The binder, an antibody Fv, covers a mostly helical surface and the neighboring strands of a winged helix-turn-helix transcriptional regulator from unclassified Caldilineaceae. The surface combines nonpolar patches with exposed charges.

Target: MAPVRRSRDVSVPELSEEPVSESSAKRNATDAATVSLAAAFKAVGHPVRLKILELLSRQSGPMCVCHIESNFVLSQPTISHHLRLLRRAGLVVSERRGTWIYYSTAKEGVATLQQFLNLIMPDHGEHTHGIPN

Starting design: VH: QVQLQESGPGLVKPSETLSLTCTVSGYINEFFVLWNWIRQPFGKGLEWMGYISGFGYTYFNPSLKNRVTISRDTSKNQFSLKLSSVTAADTAVYYCARRLTPYQFHYWGQGTTVTVSS VL: DIQMTQSPSSLSASVGDRVTITCRASQDVDGDLNWYQQKPGKAPKLLIYYADNLESGVPSRFSGSGSGTDYTFTISSLQPEDIATYFCQQSFLLPYTFGGGTKLEIK

Here is the predicted structure of the unmutated complex.
Amino acid sequence: MAPVRRSRDVSVPELSEEPVSESSAKRNATDAATVSLAAAFKAVGHPVRLKILELLSRQSGPMCVCHIESNFVLSQPTISHHLRLLRRAGLVVSERRGTWIYYSTAKEGVATLQQFLNLIMPDHGEHTHGIPN
Amino acid sequence: QVQLQESGPGLVKPSETLSLTCTVSGYINEFFVLWNWIRQPFGKGLEWMGYISGFGYTYFNPSLKNRVTISRDTSKNQFSLKLSSVTAADTAVYYCARRLTPYQFHYWGQGTTVTVSS
Amino acid sequence: DIQMTQSPSSLSASVGDRVTITCRASQDVDGDLNWYQQKPGKAPKLLIYYADNLESGVPSRFSGSGSGTDYTFTISSLQPEDIATYFCQQSFLLPYTFGGGTKLEIK
């Protein structure tokens, strides 16, 4: 039998294509994960944010915000904006170390994007969503 | 759709380990999900204790001084809290909660009261 | 840790009144500030996320605003069912932290 994406064939998606105000129930748990996944790919789809993620991936540990900024010829508010978008998409985490805020890639978010890309490979269906441990 | 239910002993003796389990029912989506423990001492505010992700990654509140362990049993759709070396200060209502990034704590269990007493 | 200071700690108002609760963070939380309602004996319920986004199913009389360190929660016309304790919470920096709460009562 053909695979079923969701029990209700969700129509809930992008904010511009869906009447969300009165139909907020349509964006329940079955749809929310797809919306979160789409938001994460949208967050990755920017040159500065790709570079931030690449920069963080080359470090053996978290990187302070000042060091991230020093790798760009962009204003501090601009870098902060991109970090906010990545944080709210679940792709980076921030934590305080001493007086500085440090960023690292969020393993959960990155693993989710990787698993989705594996799922849609041409010969998908062989891939199982493993739990990394 | 997603329901969370805490279970475990309501009474724990000082210096012992508090152990709670959250059972998740309904359809579960593992994308961007964090499984959290949050507690509320009687008449007081909420304290976030930590999370475990759908891939087993954890973060624990440093204020709990390494007394917290959060684990997951995927075969049973459960995640668990252990809090070691409890004192009367650990008496609280304990909630399990799902956080779906970027959305916040939007599904909570009913809460379970744990009393630490001799 | 980011401390969240709510004021007032309690307040009484009449049905139909505009109610305002404030939350101050000990440092800039970049709009990652959420509001919860907790009725007696129940778990908290999310009302507003990221300062000003209304959660689905939440009545439009609830709103949030603010930036940086200073955030405001408003009920435009208080209803009897709004008796609860209200909490702010920051999600900018681990560990996540909650305000001390504001207990709201009807006169």
């Amino acid at each position: 039998m053909a695979p079923v994406r969701r029990s209700r064939d969700v129509s809930v998606p992008e904010l511009s294509e869906e009447p969300v105000s009165e139909s907020s129930a349509k964006r329940n748990a079955t749809d929310a994960a797809t919306v979160s996944l789409a938001a994460a790919f949208k967050a990755v789809g920017h040159p500065v944010r790709l570079k931030i993620l690449e920069l963080l991936s080359r470090q053996s540990g978290p990187m302070c915000v000042c060091h991230i900024e020093s790798n760009f010829v962009l204003s501090q508010p601009t870098i902060s904006h991109h970090l906010r978008l990545l944080r709210r998409a679940g792709l980076v985490v921030s934590e305080r170390r001493g007086t500085w805020i440090y960023y690292s890639t969020a393993k959960e978010g990155v693993a989710t994007l990787q698993q989705f890309l594996n799922l849609i490979m041409p010969d998908h269906g062989e891939h199982t969503h493993g739990i990394p441990n | 759709q997603v329901q969370l239910q805490e279970s475990g002993p309501g009474l724990v003796k000082p210096s012992e380990t508090l152990s709670l389990t959250c059972t998740v029912s309904g359809y579960i989506n593992e994308f961007f999900v964090l499984w959290n423990w949050i507690r509320q001492p009687f008449g007081k505010g909420l304290e976030w204790m930590g999370y475990i992700s759908g891939f087993g990654y954890t973060y624990f509140n440093p204020s709990l001084k390494n007394r917290v362990t959060i684990s997951r049993d995927t075969s049973k759709n459960q995640f668990s809290l252990k809090l070691s070396s409890v004192t009367a200060a650990d008496t609280a209502v304990y909630y399990c909660a799902r956080r779906l990034t970027p959305y916040q704590f939007h599904y909570w269990g009913q809460g379970t009261t744990v009393t630490v007493s001799s | 840790d980011i401390q969240m200071t709510q004021s007032p700690s309690s307040l009484s108002a009449s049905v139909g009144d505009r109610v305002t609760i404030t939350c101050r963070a000990s440092q800039d939380v970049d709009g990652d500030l959420n509001w919860y309602q907790q009725k007696p004996g129940k778990a908290p319920k999310l009302l507003i996320y990221y300062a000003d986004n209304l959660e689905s199913g939440v009545p439009s009389r609830f709103s949030g605003s603010g930036s940086g360190t200073d955030y405001t929660f408003t009920i435009s016309s208080l209803q009897p069912e709004d008796i609860a304790t209200y909490f702010c919470q920051q999600s900018f920096l681990l560990p996540y932290t909650f305000g001390g709460g504001t207990k709201l009562e009807i006169k």

All structures and effects on binding come from modeling, and none has been tested experimentally. Binder residues carry HC (heavy chain) or LC (light chain), and unprefixed residues are the target's. Numbering runs sequentially along each chain. Each mutant is made from, and compared with, the incumbent, the best design so far.

What does LC L93V do, where the leucine in CDR-L3 rests against Ser94, Glu95 and Ile101?

Prediction: The mutant is predicted to bind more tightly and becomes the incumbent. Valine keeps Ser94 and Glu95 but lets go of Ile101 as the binder shifts. A shorter side chain may sit more easily against this strand.

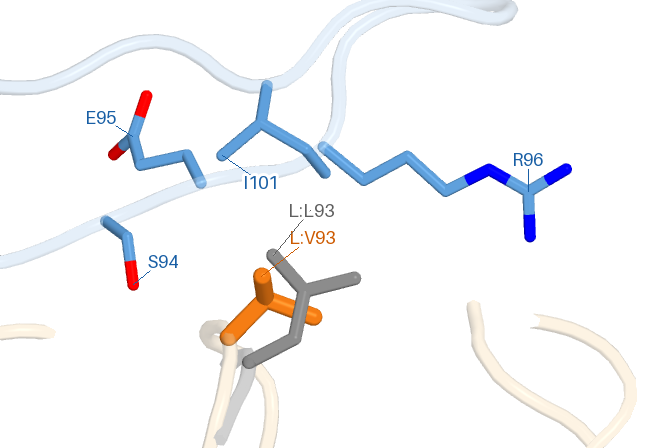
LC L93V near Ser94, Glu95 and Ile101, with the old side chain gray, the new one orange and target residues blue. Only one of the repeated predictions is pictured each time, with dashes for its possible hydrogen bonds; the discussion ignores those that don't recur across predictions.

What about HC F55T with HC Y59R in CDR-H2? The phenylalanine covers Glu108, Ala111, Thr112 and Gln115, while the tyrosine grazes Glu95.

Prediction: The pair is predicted to be helpful and is kept. HC Thr55 touches only Ala111, but HC Arg59 meets Val93 and forms a salt bridge with Glu108, which also gains a hydrogen bond from HC Tyr51. Polar partners probably suit this carboxylate.

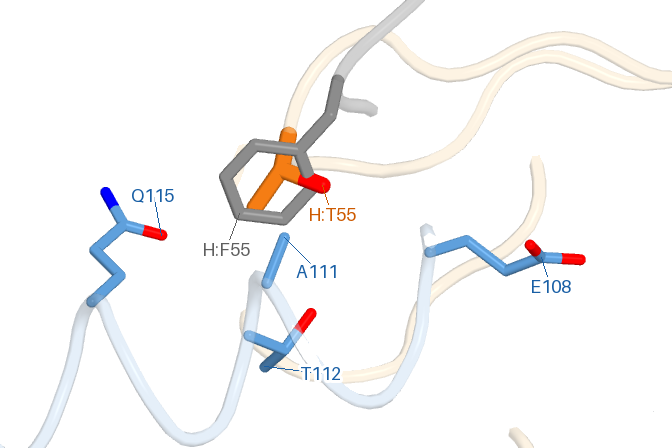
HC F55T with Glu108, Ala111, Thr112 and Gln115.

How do HC Y27F, HC T101D, LC Y50M and LC L94F fare? HC Tyr27 has no steady contact, HC Thr101 makes a backbone hydrogen bond to Ser36, LC Tyr50 lies against Arg88, and LC Leu94 brushes Ser94.

Prediction: This mutant is predicted to bind much more weakly. LC Phe94 gains a backbone bond with Ser94, but the Ser36 bond and Arg88 packing fade, and those losses may outweigh it.

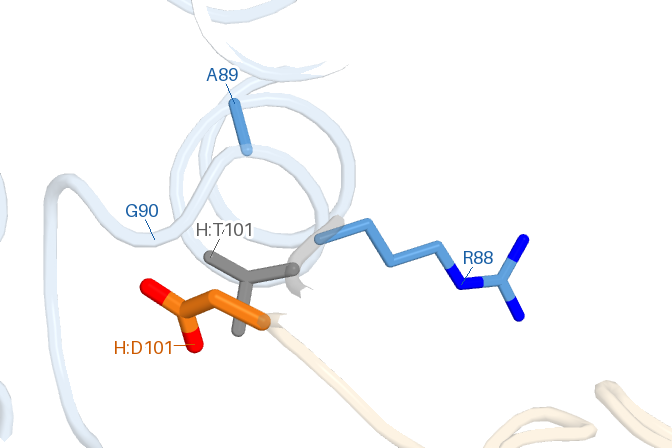
HC T101D beside Arg88, Ala89 and Gly90.

What follows from HC Y27M, HC Y51F, LC D32R and LC L94M? HC Tyr51 hydrogen-bonds to Glu108, and LC Asp32 forms salt bridges with Arg87 and Arg88. HC Tyr27 and LC Leu94 make little or no contact.

Prediction: The set is predicted to be very harmful, and no reliable complex emerges. Placing arginine opposite arginines and removing the hydroxyl that serves Glu108 are both plausible causes.

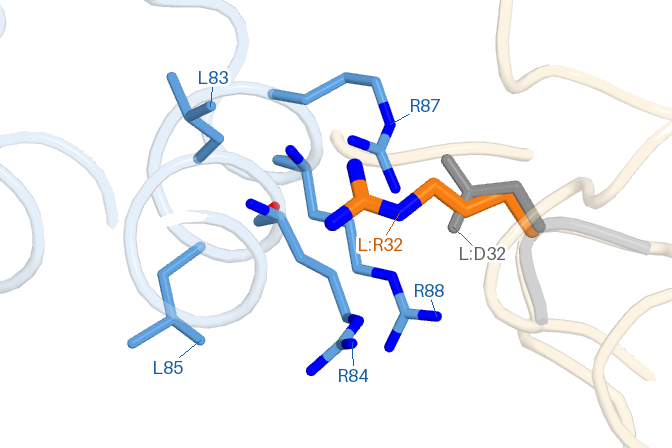
LC D32R laid onto the incumbent's pose, near Arg84, Arg87 and Arg88.

Does HC Y103F matter, given that this CDR-H3 tyrosine only skims Val35?

Prediction: It is predicted to be harmless but brings no clear gain, so the incumbent stays. The ring now packs against Val35, apparently too little to make a difference.

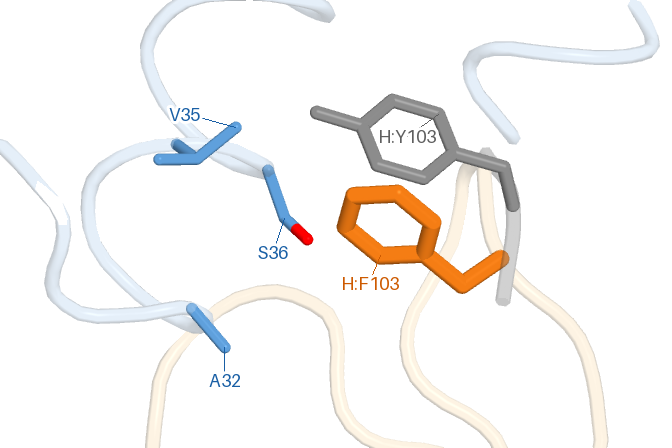
HC Y103F with Ala32, Val35 and Ser36.

What happens with HC F31D and HC T101F? The phenylalanine in CDR-H1 touches Leu37, Thr112, Gln115 and Phe116, and the threonine in CDR-H3 bonds to Ser36 through its backbone.

Prediction: The mutant is predicted to bind more tightly and takes over. HC Asp31 retains only Thr112, while HC Phe101 keeps the Ser36 bond and covers Ala89 and Gly90. HC Thr55 also bonds to the Glu108 backbone. The small residues Ala89 and Gly90 may leave room for a ring, though neither edit is tested alone.

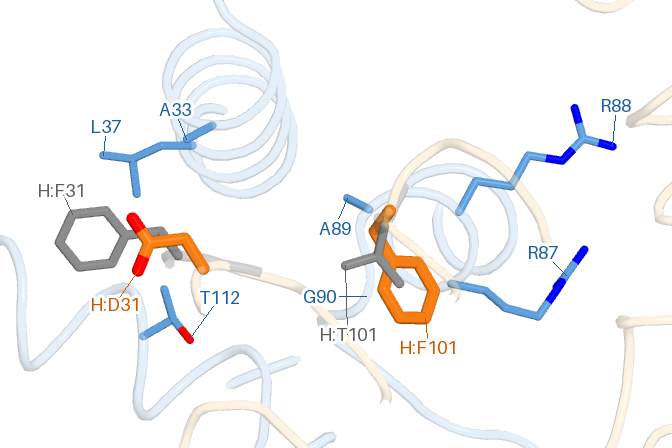
HC F31D and HC T101F with Leu37, Ala89, Gly90 and Thr112.

What about histidines, in HC F101H and LC F92H? The HC ring covers Ala89 and Gly90, and the LC ring lies on Arg87 and Ile101.

Prediction: These edits are predicted to be harmful. HC His101 preserves the contacts there, while LC His92 gains a hydrogen bond to Arg87 but loses Ile101. HC Thr55 loses its Glu108 bond. One or both sites may prefer a less polar ring.

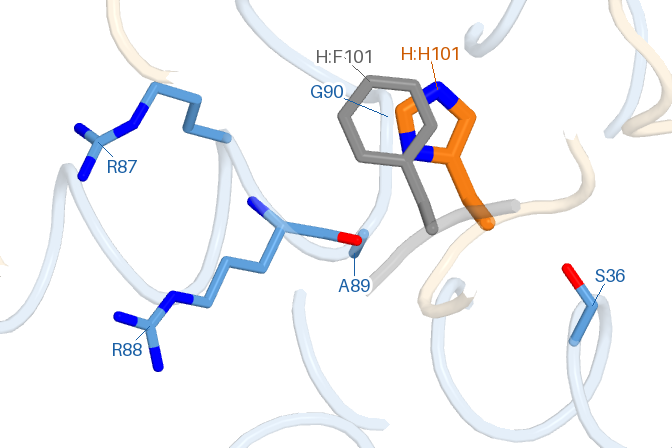
HC F101H with Ser36, Ala89 and Gly90.

How do HC T55S, HC Y57S, LC D32E and LC L94T combine? HC Thr55 touches Glu108 and Ala111, HC Tyr57 lies on Lys107 and Glu108, LC Asp32 pairs with Arg87 and Arg88, and LC Leu94 now packs against Val93.

Prediction: Together they are predicted to bind more weakly. LC Glu32 keeps the salt bridges, but the smaller replacements give up packing on Ala111, Lys107 and Val93, and HC Tyr51 leaves Glu108. Lost coverage is a likely cost.

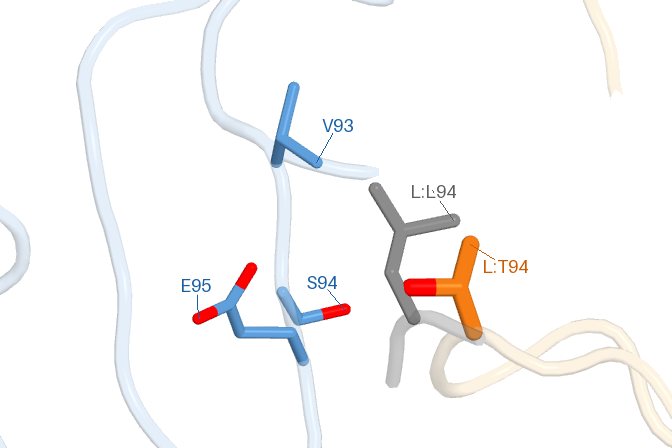
LC L94T beside Val93, Ser94 and Glu95.

What does LC D32Q do alone, at the CDR-L1 aspartate paired with Arg87 and Arg88?

Prediction: It is predicted to be very harmful. The neutral glutamine hardly reaches either arginine, which suggests that negative charge here anchors the light chain.

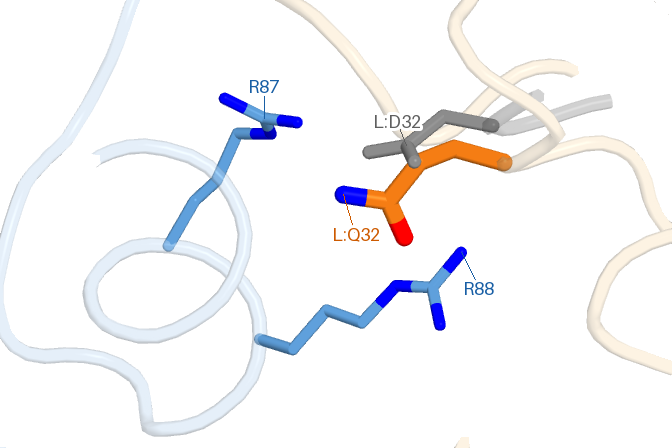
LC D32Q with Arg87 and Arg88.

What comes of HC D31Q, HC Y57W, HC R59N and LC D32W? The old residues touch, respectively, Thr112; Lys107 and Glu108; Val93 and Glu108; and Arg87 and Arg88.

Prediction: The mutant is predicted to bind far more weakly, with no dependable placement on the target. Removing charged partners from both chains may explain this, although the bulky tryptophans could contribute.

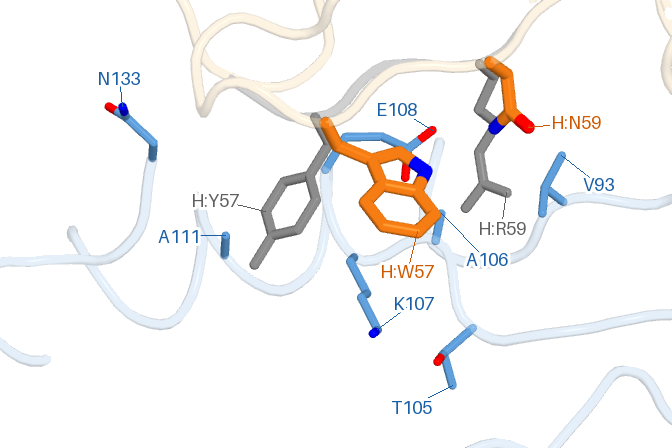
HC R59N and HC Y57W laid onto the incumbent's pose, near Val93, Lys107 and Glu108.

And HC Y51F, HC Y103H, LC D32N and LC Y50I? HC Tyr51 bonds to Glu108, HC Tyr103 skims Val35, LC Asp32 pairs with Arg87 and Arg88, and LC Tyr50 flanks Arg88.

Prediction: The combination is predicted to be severely harmful, and its binding geometry is uncertain. Asparagine resembles aspartate in shape but lacks the charge, which fits the glutamine result, though the other edits may share the blame.

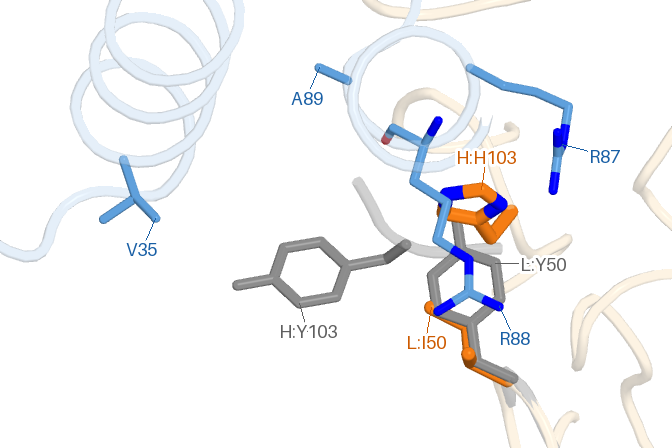
HC Y103H and LC Y50I laid onto the incumbent's pose, near Val35, Arg87 and Arg88.

What about LC V93L with LC L94D? LC Val93 by now touches Ser94, Glu95 and Ile101, and LC Leu94 packs against Val93 and shares a backbone bond with Ser94.

Prediction: The pair is predicted to bind more weakly. LC Leu93 matches the valine's contacts, but LC Asp94 loses the packing and the bond, and HC Phe32 slips off Leu37 and Leu113. An acid probably suits the nonpolar Val93 poorly.

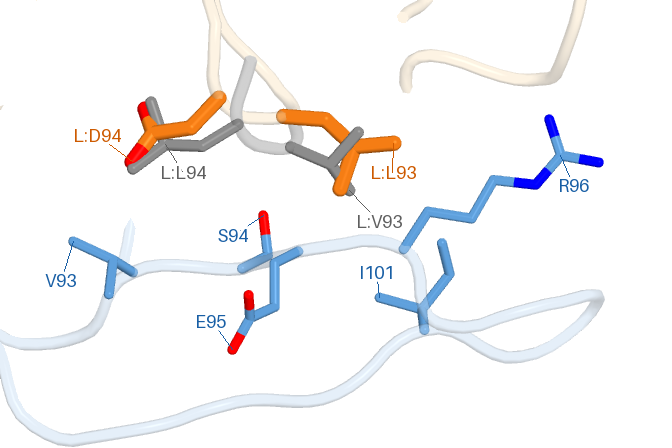
LC V93L and LC L94D with Val93, Ser94, Glu95 and Ile101.

What does HC R59G do, where the arginine lies on Val93 and pairs with Glu108?

Prediction: This edit is predicted to be harmful. Glycine makes no lasting contact and the binder shifts, suggesting that the arginine's reach and charge help hold it in place.

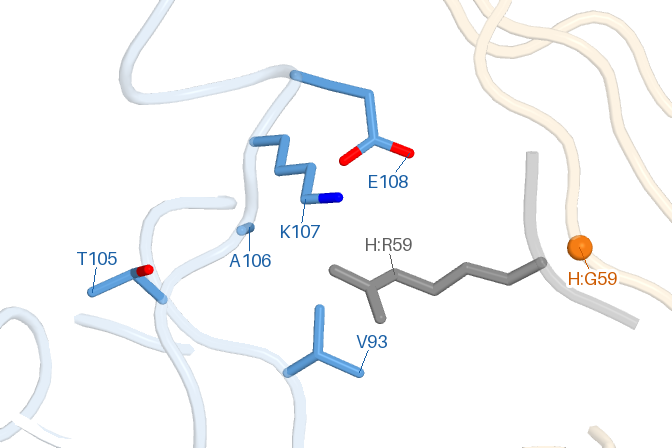
HC R59G near Val93, Lys107 and Glu108.

How do HC E30I, HC F32L, HC Y103F and HC H106D fare? HC Phe32 sits among Ser36, Leu37, Ala40, Gly109, Thr112 and Leu113. HC Tyr103 skims Val35, and the other two lack steady contacts.

Prediction: The mutant is predicted to bind more tightly and replaces the incumbent. HC Ile30 reaches Gln115 and Phe116. HC Leu32 keeps most of the old packing, trades Leu113 for Gly90 and adds a backbone bond to Ser36. HC Phe103 meets Val35, and HC Asp106 grazes Lys26. Better nonpolar fit in CDR-H1 is a plausible reason, but the credit cannot be divided.

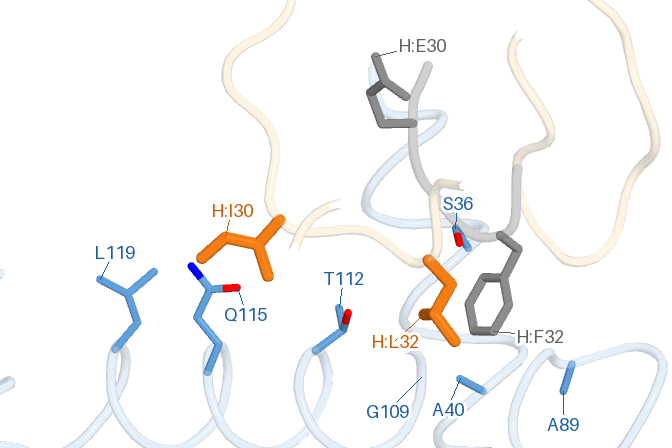
HC F32L and HC E30I with Ser36, Ala40, Thr112 and Gln115.

What results from HC L100F, HC F101M, LC D30G and LC L94M? HC Leu100 touches Ala32 and Ser36, HC Phe101 covers Ala89 and Gly90, LC Asp30 forms salt bridges with Arg84 and Arg87, and LC Leu94 rests on Val93.

Prediction: The set is predicted to be strongly harmful. The HC replacements keep their contacts, with HC Phe100 adding Arg27, but LC Gly30 gives up the salt bridges and LC Met94 leaves Val93. The missing acid is the likeliest cause, though it is not isolated.

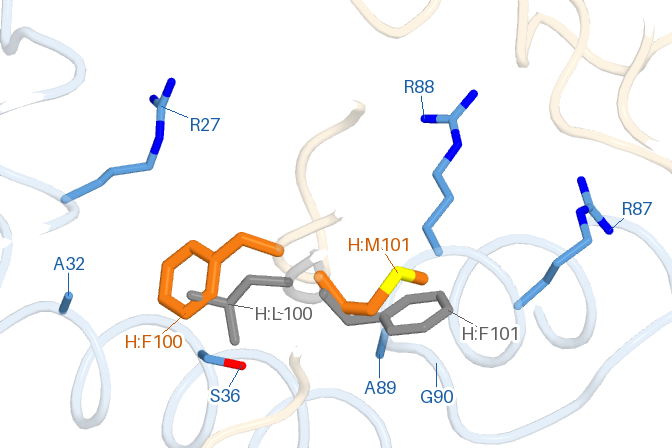
HC F101M and HC L100F with Ala32, Ser36, Ala89 and Gly90.

The best design carries HC E30I, F31D, F32L, F55T, Y59R, T101F, Y103F and H106D, plus LC L93V. It is predicted to bind far more tightly than the start, through a confidently modeled interface.

Final design: VH: QVQLQESGPGLVKPSETLSLTCTVSGYINIDLVLWNWIRQPFGKGLEWMGYISGTGYTRFNPSLKNRVTISRDTSKNQFSLKLSSVTAADTAVYYCARRLFPFQFDYWGQGTTVTVSS VL: DIQMTQSPSSLSASVGDRVTITCRASQDVDGDLNWYQQKPGKAPKLLIYYADNLESGVPSRFSGSGSGTDYTFTISSLQPEDIATYFCQQSFVLPYTFGGGTKLEIK

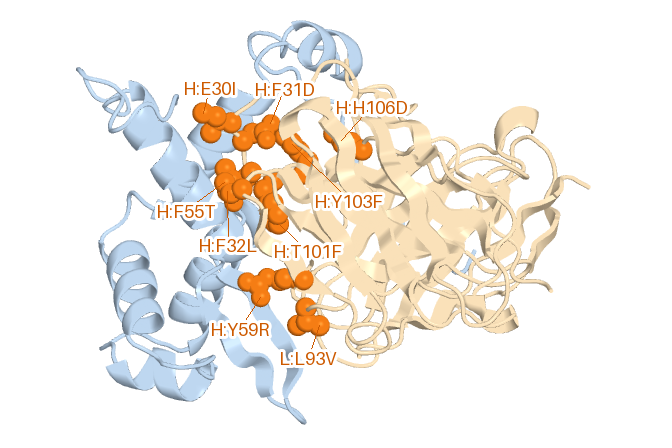
The final complex, with the target pale blue, the binder pale orange and side chains changed from the start as orange spheres.

The predictions favor acids at LC 32 and probably LC 30, facing Arg84, Arg87 and Arg88, and arginine at HC 59 opposite Glu108. These single out charge pairing as a mainstay, supported by tyrosines at HC 51, HC 57 and LC 50. Less certainly, they favor nonpolar side chains at HC 30 and HC 32 against the helices, phenylalanine at HC 101 over Ala89 and Gly90, and phenylalanine, valine and leucine at LC 92, 93 and 94 along the strands. They argue against neutralizing or reversing those charges, and against polar replacements at HC 101, LC 92 or LC 94, although those were tried only alongside other edits.